The site on this target, a RICIN domain-containing protein from Actinoplanes, posed a problem of mixed chemistry. Its loops and strands placed small nonpolar side chains among amides and carboxylates, so a binder had to cover hydrophobic surface without stranding polar groups that would otherwise be in water. All structures and binding effects described here were predicted by computation, and none was measured in a laboratory.

The target sequence was: MVPPAADRVGRILGVGGLCLDLNGAVAVDDNHIQVFTCNDTAAQRWTVAADGTLRVMGKCAVAADDGTVRITGCDGRPAAQWRAGGNGTLLQLATGDCLTDPGSGTRSGTGVRIEDCSGAERQRWQLP

The starting design, a 64-residue helical minibinder, was: QKFTLKEILKGLKYAKKNTDYEFVRKWAEKNLEEIKDAKDPQAYLDEKSEQLNDFLEYLIAKLQ

This is the structural model for those sequences.
């Protein structure tokens, strides 16, 4: 695994060309992360940070106990740690699960989840 | 502040009716009630301007 060199900023594209998106651009803790039609808003501008976090609008993506992905303050919790794989996967370090679009790119507005890593296209992401 | 009070209220009312996730609907309802109850609605808007502007920009982009 190559160590991270620097933050990378831009869109994160899933299968079907949908963008990772903070629902409603509402940067309030516990709000959902989804895939959505790409729209060039701040809700879709991600920082893939060298410290292992995924950041949007000043918040960190966190895996919740119910398998959803939400935002929270960037406080260093293990559930906010992500690792990019060589084949486009985003691994959640606390659970060993992969970031997943359960709609497989077919439905804008689908909440993302963490699920067992399977190699499926719905678990492949194009990072900035 | 990028948007007028009228524009913000319209956007919040839209989100109250038209979001797939309960979180944003409840957030919109809370803001509508707080604006309604505020002694100075414009001061409320100014205090929360960054969040409300980001939200309305997102809504406009979504509807394009």
């Amino acid at each position: 695994m190559v160590p991270p060199a620097a933050d990378r900023v831009g869109r994160i594209l899933g299968v079907g060309g949908l963008c990772l998106d903070l629902n409603g651009a509402v940067a309030v803790d516990d709000n959902h992360i989804q895939v959505f039609t790409c729209n060039d808003t701040a809700a879709q501008r991600w920082t893939v940070a060298a410290d292992g976090t995924l950041r949007v609008m000043g918040k960190c993506a966190v895996a919740a106990d119910d398998g959803t992905v939400r935002i929270t303050g960037c406080d260093g919790r293990p559930a906010a740690q992500w690792r990019a794989g060589g084949n486009g996967t985003l691994l959640q370090l606390a659970t060993g699960d992969c970031l997943t679009d359960p709609g497989s790119g077919t439905r804008s507005g689908t909440g993302v989840r963490i699920e067992d890593c399977s190699g499926a296209e719905r678990q492949r992401w194009q990072l900035p | 502040q990028k948007f007028t009070l009228k524009e913000i209220l319209k956007g919040l009312k839209y989100a109250k009716k038209n979001t797939d996730y309960e979180f944003v609907r409840k957030w919109a309802e809370k803001n509508l009630e707080e604006i309604k109850d505020a002694k100075d609605p414009q001061a409320y808007l100014d205090e929360k301007s960054e969040q409300l502007n980001d939200f309305l920009e997102y809504l406009i982009a979504k509807l394009q």

The binder met the target through Y21 in a loop, F23, V24 and W27 on helix 2, and D54, Y58, A61 and K62 on helix 3. Each round tested one swap against the working design, the best obtained up to that point.

In round 1, V24L was predicted to be a much weaker binder than the starting design. The binder's V24 had rested against target N23 and V26, whereas the leucine variant could not be placed reliably on the target. The longer side chain may have lacked room beside this loop. Valine was retained.

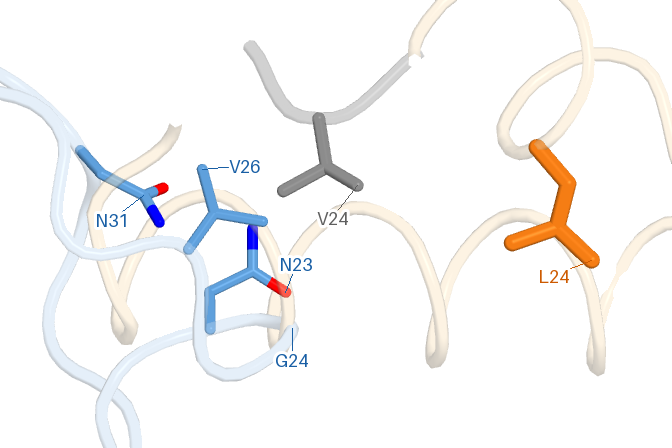
V24L laid onto the earlier pose near target N23, G24, V26 and N31, with the old side chain gray, the new one orange and target residues blue. Dashes in these pictures mark polar contacts in a single prediction; the text counts only contacts that most of the models share.

For Y58L, in round 2, the predicted outcome was a large loss of affinity. The binder's Y58 had hydrogen-bonded to target strand residues D21 and Q34 while lying against D21, G24, A25, T41 and A43. Leucine offered neither an aromatic ring nor a hydroxyl, and no dependable binding arrangement emerged. The swap was discarded.

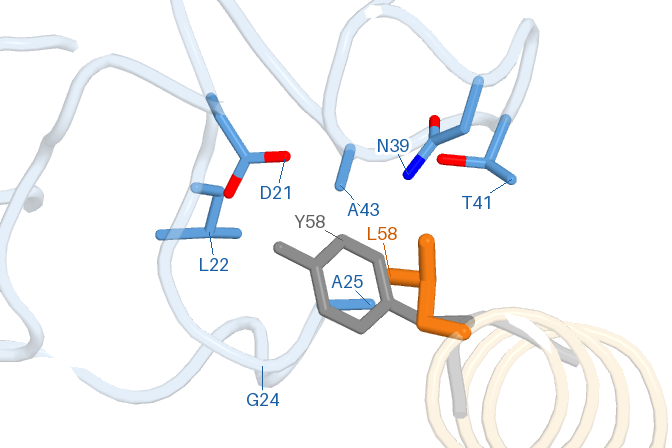
Y58L with target D21, G24, A25, T41 and A43.

In round 3, W27R on helix 2 strongly disfavored binding in the model. The tryptophan had covered target V26, and with arginine the complex became uncertain. A flexible, charged side chain was probably a poor cover for that nonpolar surface, and tryptophan stayed.

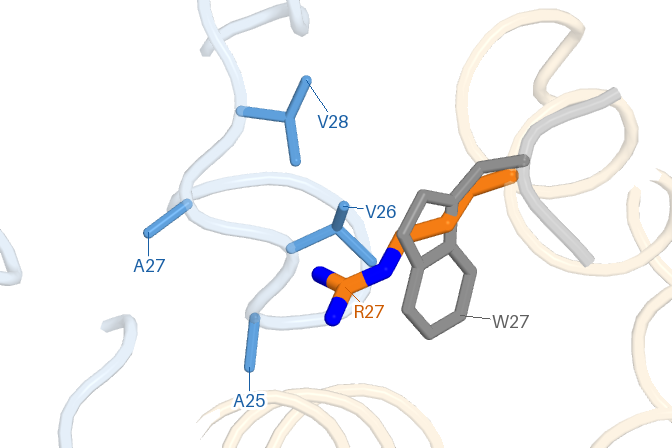
W27R laid onto the earlier pose beside target A25, V26, A27 and V28.

Checked computationally in round 4, F23M looked like an upgrade. The binder's phenylalanine had touched target V28, D30 and N31, and methionine kept only D30 and N31. Elsewhere, binder W27 gained target V28 and binder D54 gained target A42, while binder V24 lost target N23. Removing the bulky ring may have let the helices settle differently, with the tryptophan taking over V28. This variant became the working design.

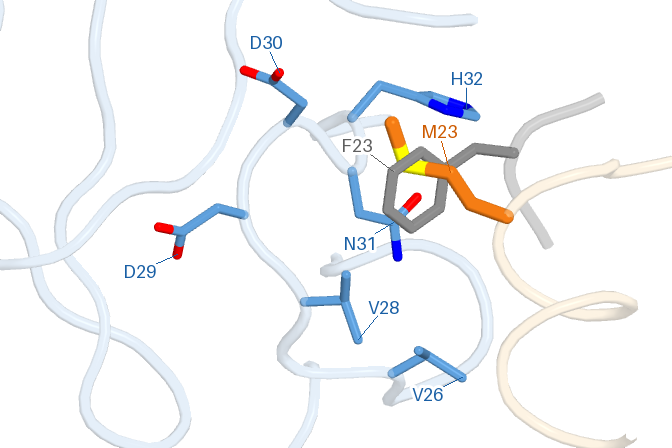
F23M with target V28, D29, D30 and N31.

As a variant of this new working design, V24M was predicted in round 5 to bind far more weakly. The binder's valine had by then contacted only target V26, yet methionine left no trustworthy complex and was rejected. Together with the leucine result, this suggested a space suited to a short, branched side chain.

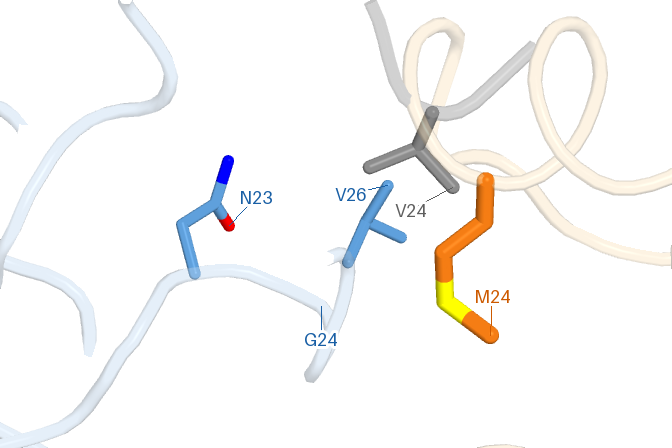
V24M with target N23, G24 and V26.

Round 6 tested A61R, for which the computed outcome was a steep drop in affinity. The binder's alanine on helix 3 had sat against target N39, and the arginine variant had no well-defined placement. A long, charged side chain probably could not fit where a methyl group had met the target. Alanine remained.

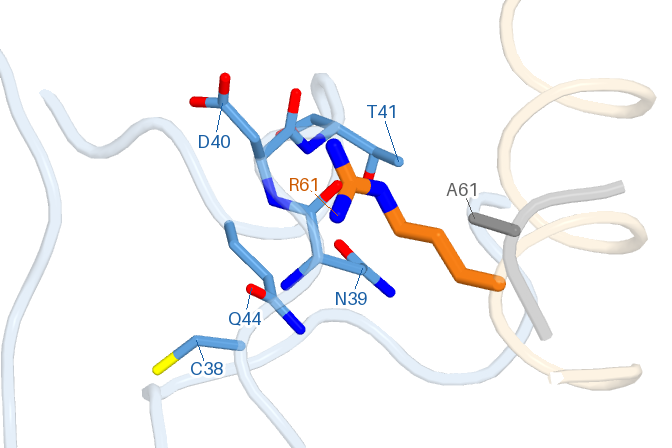
A61R laid onto the earlier pose near target N39, D40 and T41.

Y58F, in round 7, was modelled as highly unfavorable to binding and was dropped. Phenylalanine preserved the ring but lacked the hydroxyl suited to hydrogen bonding with target D21 and Q34, and its binding geometry was unresolved. The ring alone appeared insufficient, perhaps because it would shield those polar groups from water without offering them a partner.

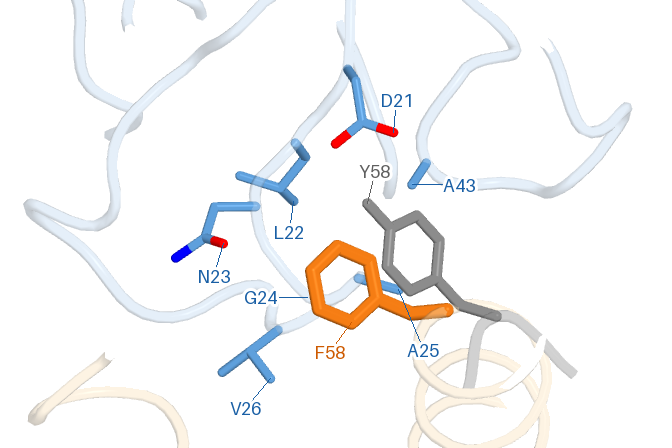
Y58F laid onto the earlier pose among target D21, G24, A25 and A43.

Y58K looked like a severe downgrade when modelled in round 8. Lysine could in principle have paired with target D21, but no reliable complex was obtained. Its flexible chain presumably could not reproduce the tyrosine's flat fit against target G24 and A25 or hold a polar tip in the same place. Tyrosine was kept.

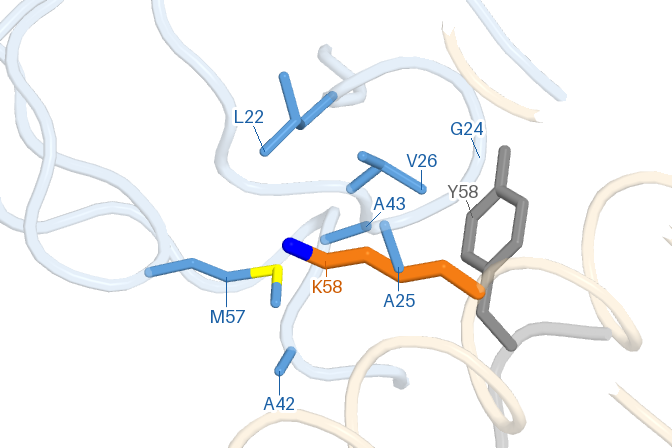
Y58K laid onto the earlier pose near target G24, A25, A43 and M57.

In round 9, Y21R was predicted to bind about as well as the working design. The tyrosine in the binder's loop had leaned on target N23 and H32, whereas arginine hydrogen-bonded to N23, H32 and Q34. The new bonds may only have offset the lost ring contact and the cost of removing water from a charged group. The swap was not carried forward.

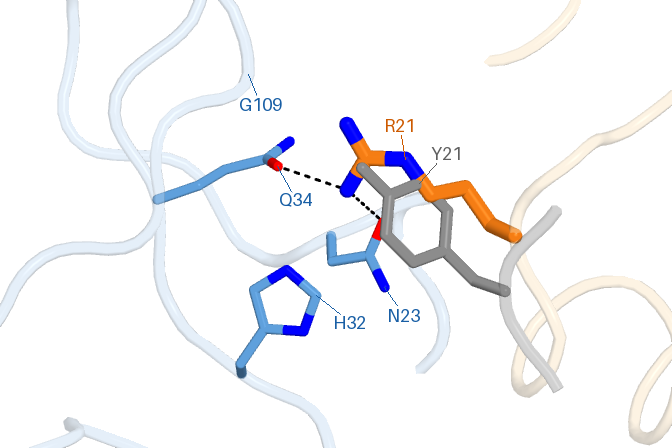
Y21R with target N23, H32 and Q34.

For A61S, in round 10, the prediction was a major loss of affinity. Alanine's contact with target N39 gave way to an uncertain complex, although serine was barely larger. Both replacements at this binder position had added bulk and polarity, but the contacts did not explain so large an effect from a hydroxyl. Alanine again stayed.

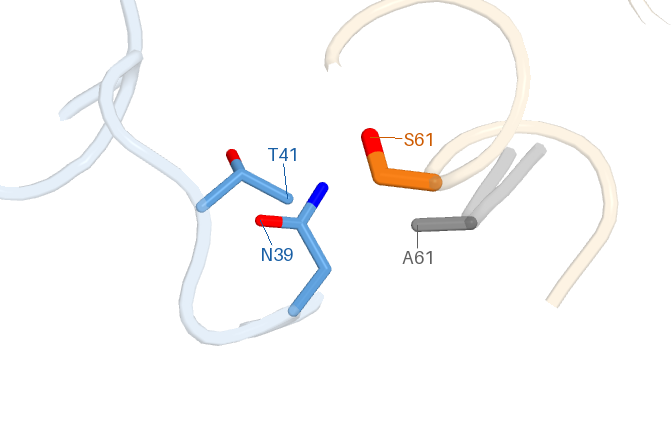
A61S laid onto the earlier pose beside target N39 and T41.

In round 11, D54A on helix 3 favored binding in the calculation. The binder's aspartate had lain against nonpolar target residues A42 and M57, while alanine only grazed these and A25. Binder Q51 also joined the interface, contacting target V26 and hydrogen-bonding to the backbone of A25 and A27. The gain plausibly came from removing a charge from nonpolar surroundings and letting the glutamine reach the loop. The working design now carried F23M+D54A.

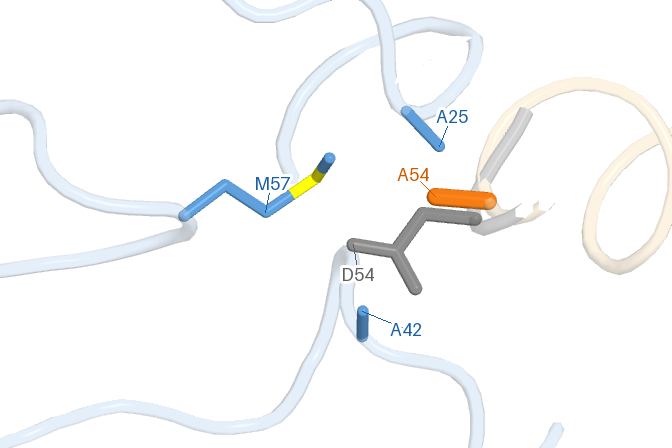
D54A with target A25, A42 and M57.

Examined in silico in round 12, Y58H looked much worse and was set aside. Histidine still touched target G24 and A25, but lost the hydrogen bonds to D21 and Q34 and the contacts with T41 and A43. Although aromatic and polar, it was probably too short to span the site as tyrosine had.

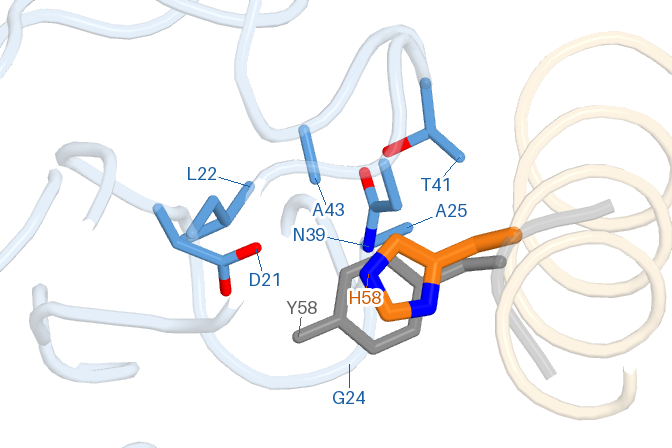
Y58H with target D21, G24, A25, T41 and A43.

In round 13, M23V was predicted to be a stronger binder than the working design and replaced it. Valine touched the same target residues as methionine, D30 and N31, so the contacts did not account for the improvement. The progression from phenylalanine to methionine to valine suggested that a compact side chain suited this binder position.

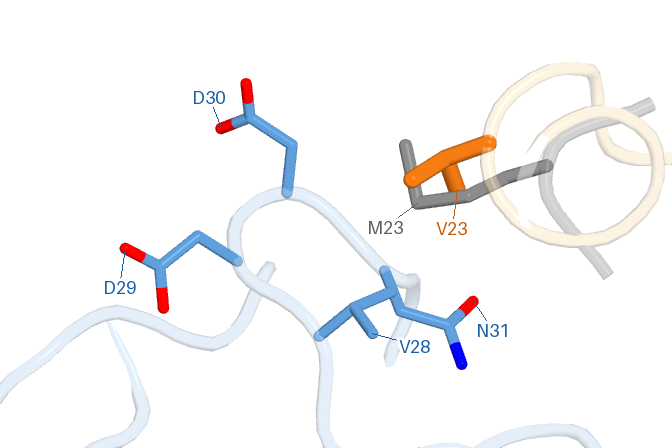
M23V with target V28, D29, D30 and N31.

Round 14 returned to Y58L, now in the F23V+D54A background, and the predicted outcome was again a large loss of affinity. Without the tyrosine's ring and its bonds to target D21 and Q34, the binder had no credible placement. The gains elsewhere had apparently not made tyrosine dispensable, and it was retained.

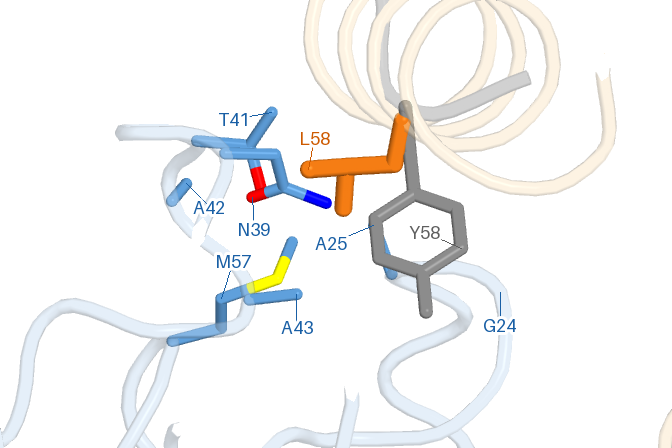
Y58L laid onto the earlier pose near target G24, A25, T41 and A43.

K62N, in round 15, had an essentially neutral influence on modelled binding. Like the binder's lysine, asparagine lay against target F36, and it added a hydrogen bond to target N39. That bond may have been worth little because water could satisfy the same amides. The working design kept lysine.

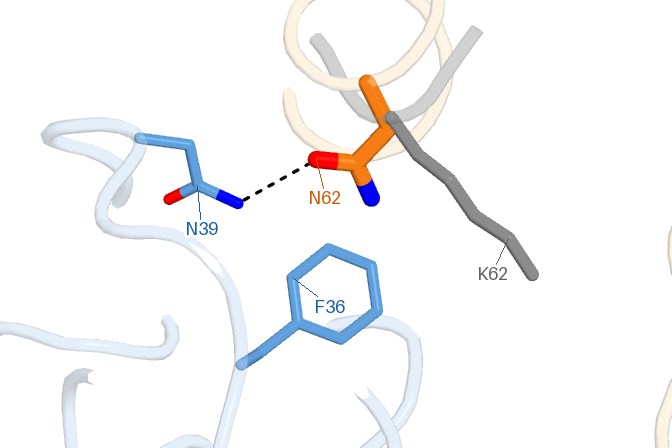
K62N with target F36 and N39.

By computation, W27F in round 16 looked like a substantial downgrade. The binder's tryptophan had spanned target V26 and V28, but phenylalanine reached only V26. Binder V23 picked up target V28 and lost D30, while binder Q51 lost its contact with target V26 and its hydrogen bond to the A25 backbone. The broad indole seemed necessary to seat both helices on this loop, and the swap was rejected.

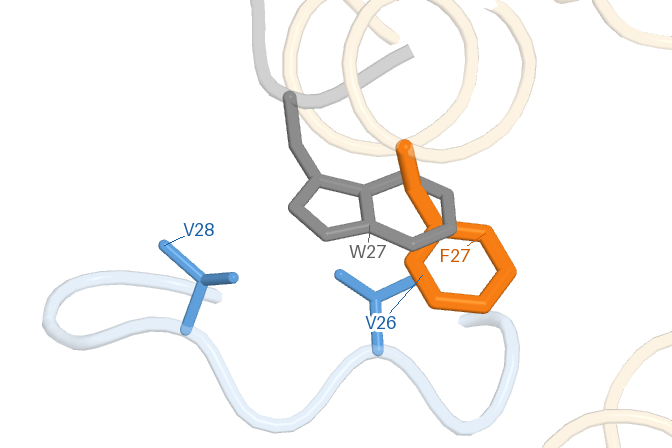
W27F with target V26 and V28.

In round 17, Q51D gave a variant predicted to bind far more weakly, and glutamine stayed. The binder's glutamine had touched target V26 and hydrogen-bonded to the backbone of A25 and A27, whereas aspartate yielded no reliable complex. Being shorter, charged and unable to donate a side-chain hydrogen bond, it probably could not engage that backbone in the same way.

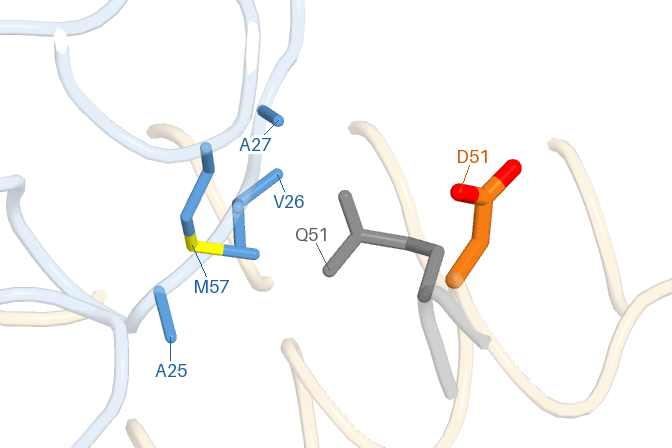
Q51D laid onto the earlier pose beside target A25, V26 and A27.

The best design overall came from round 13 and carried F23V+D54A. It was predicted to bind far better than the starting design, and its interface was modelled with confidence.

Its sequence was: QKFTLKEILKGLKYAKKNTDYEVVRKWAEKNLEEIKDAKDPQAYLDEKSEQLNAFLEYLIAKLQ

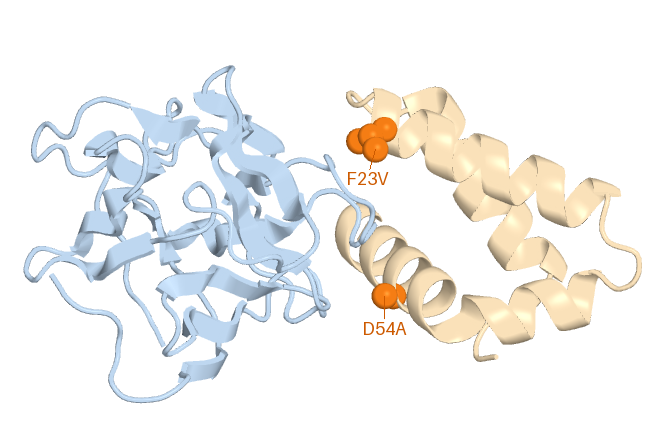
The final complex, with the target pale blue, the binder pale orange and the side chains that differ from the start shown as orange spheres.

Overall, the predictions favored an interface carried by binder Y58, W27 and Q51. Position 58 called for tyrosine, with a ring against target G24 and A25 and the reach to hydrogen-bond with D21 and Q34. Position 27 called for a broad aromatic surface over target V26 and V28, and position 51 for a neutral amide long enough to meet the backbone of target A25 and A27.

Around these, the models preferred small nonpolar binder residues: valine at 23 beside target D30 and N31, valine at 24 against V26, alanine at 54 near A42 and M57, and alanine at 61 against N39. Binder positions 21 and 62 each tolerated the one alternative tested, although the added hydrogen bonds brought no clear predicted gain. The choices to avoid were bulkier side chains at 23 and 24, aspartate at 51 or 54, larger or more polar residues at 61, and every tested replacement of W27 or Y58.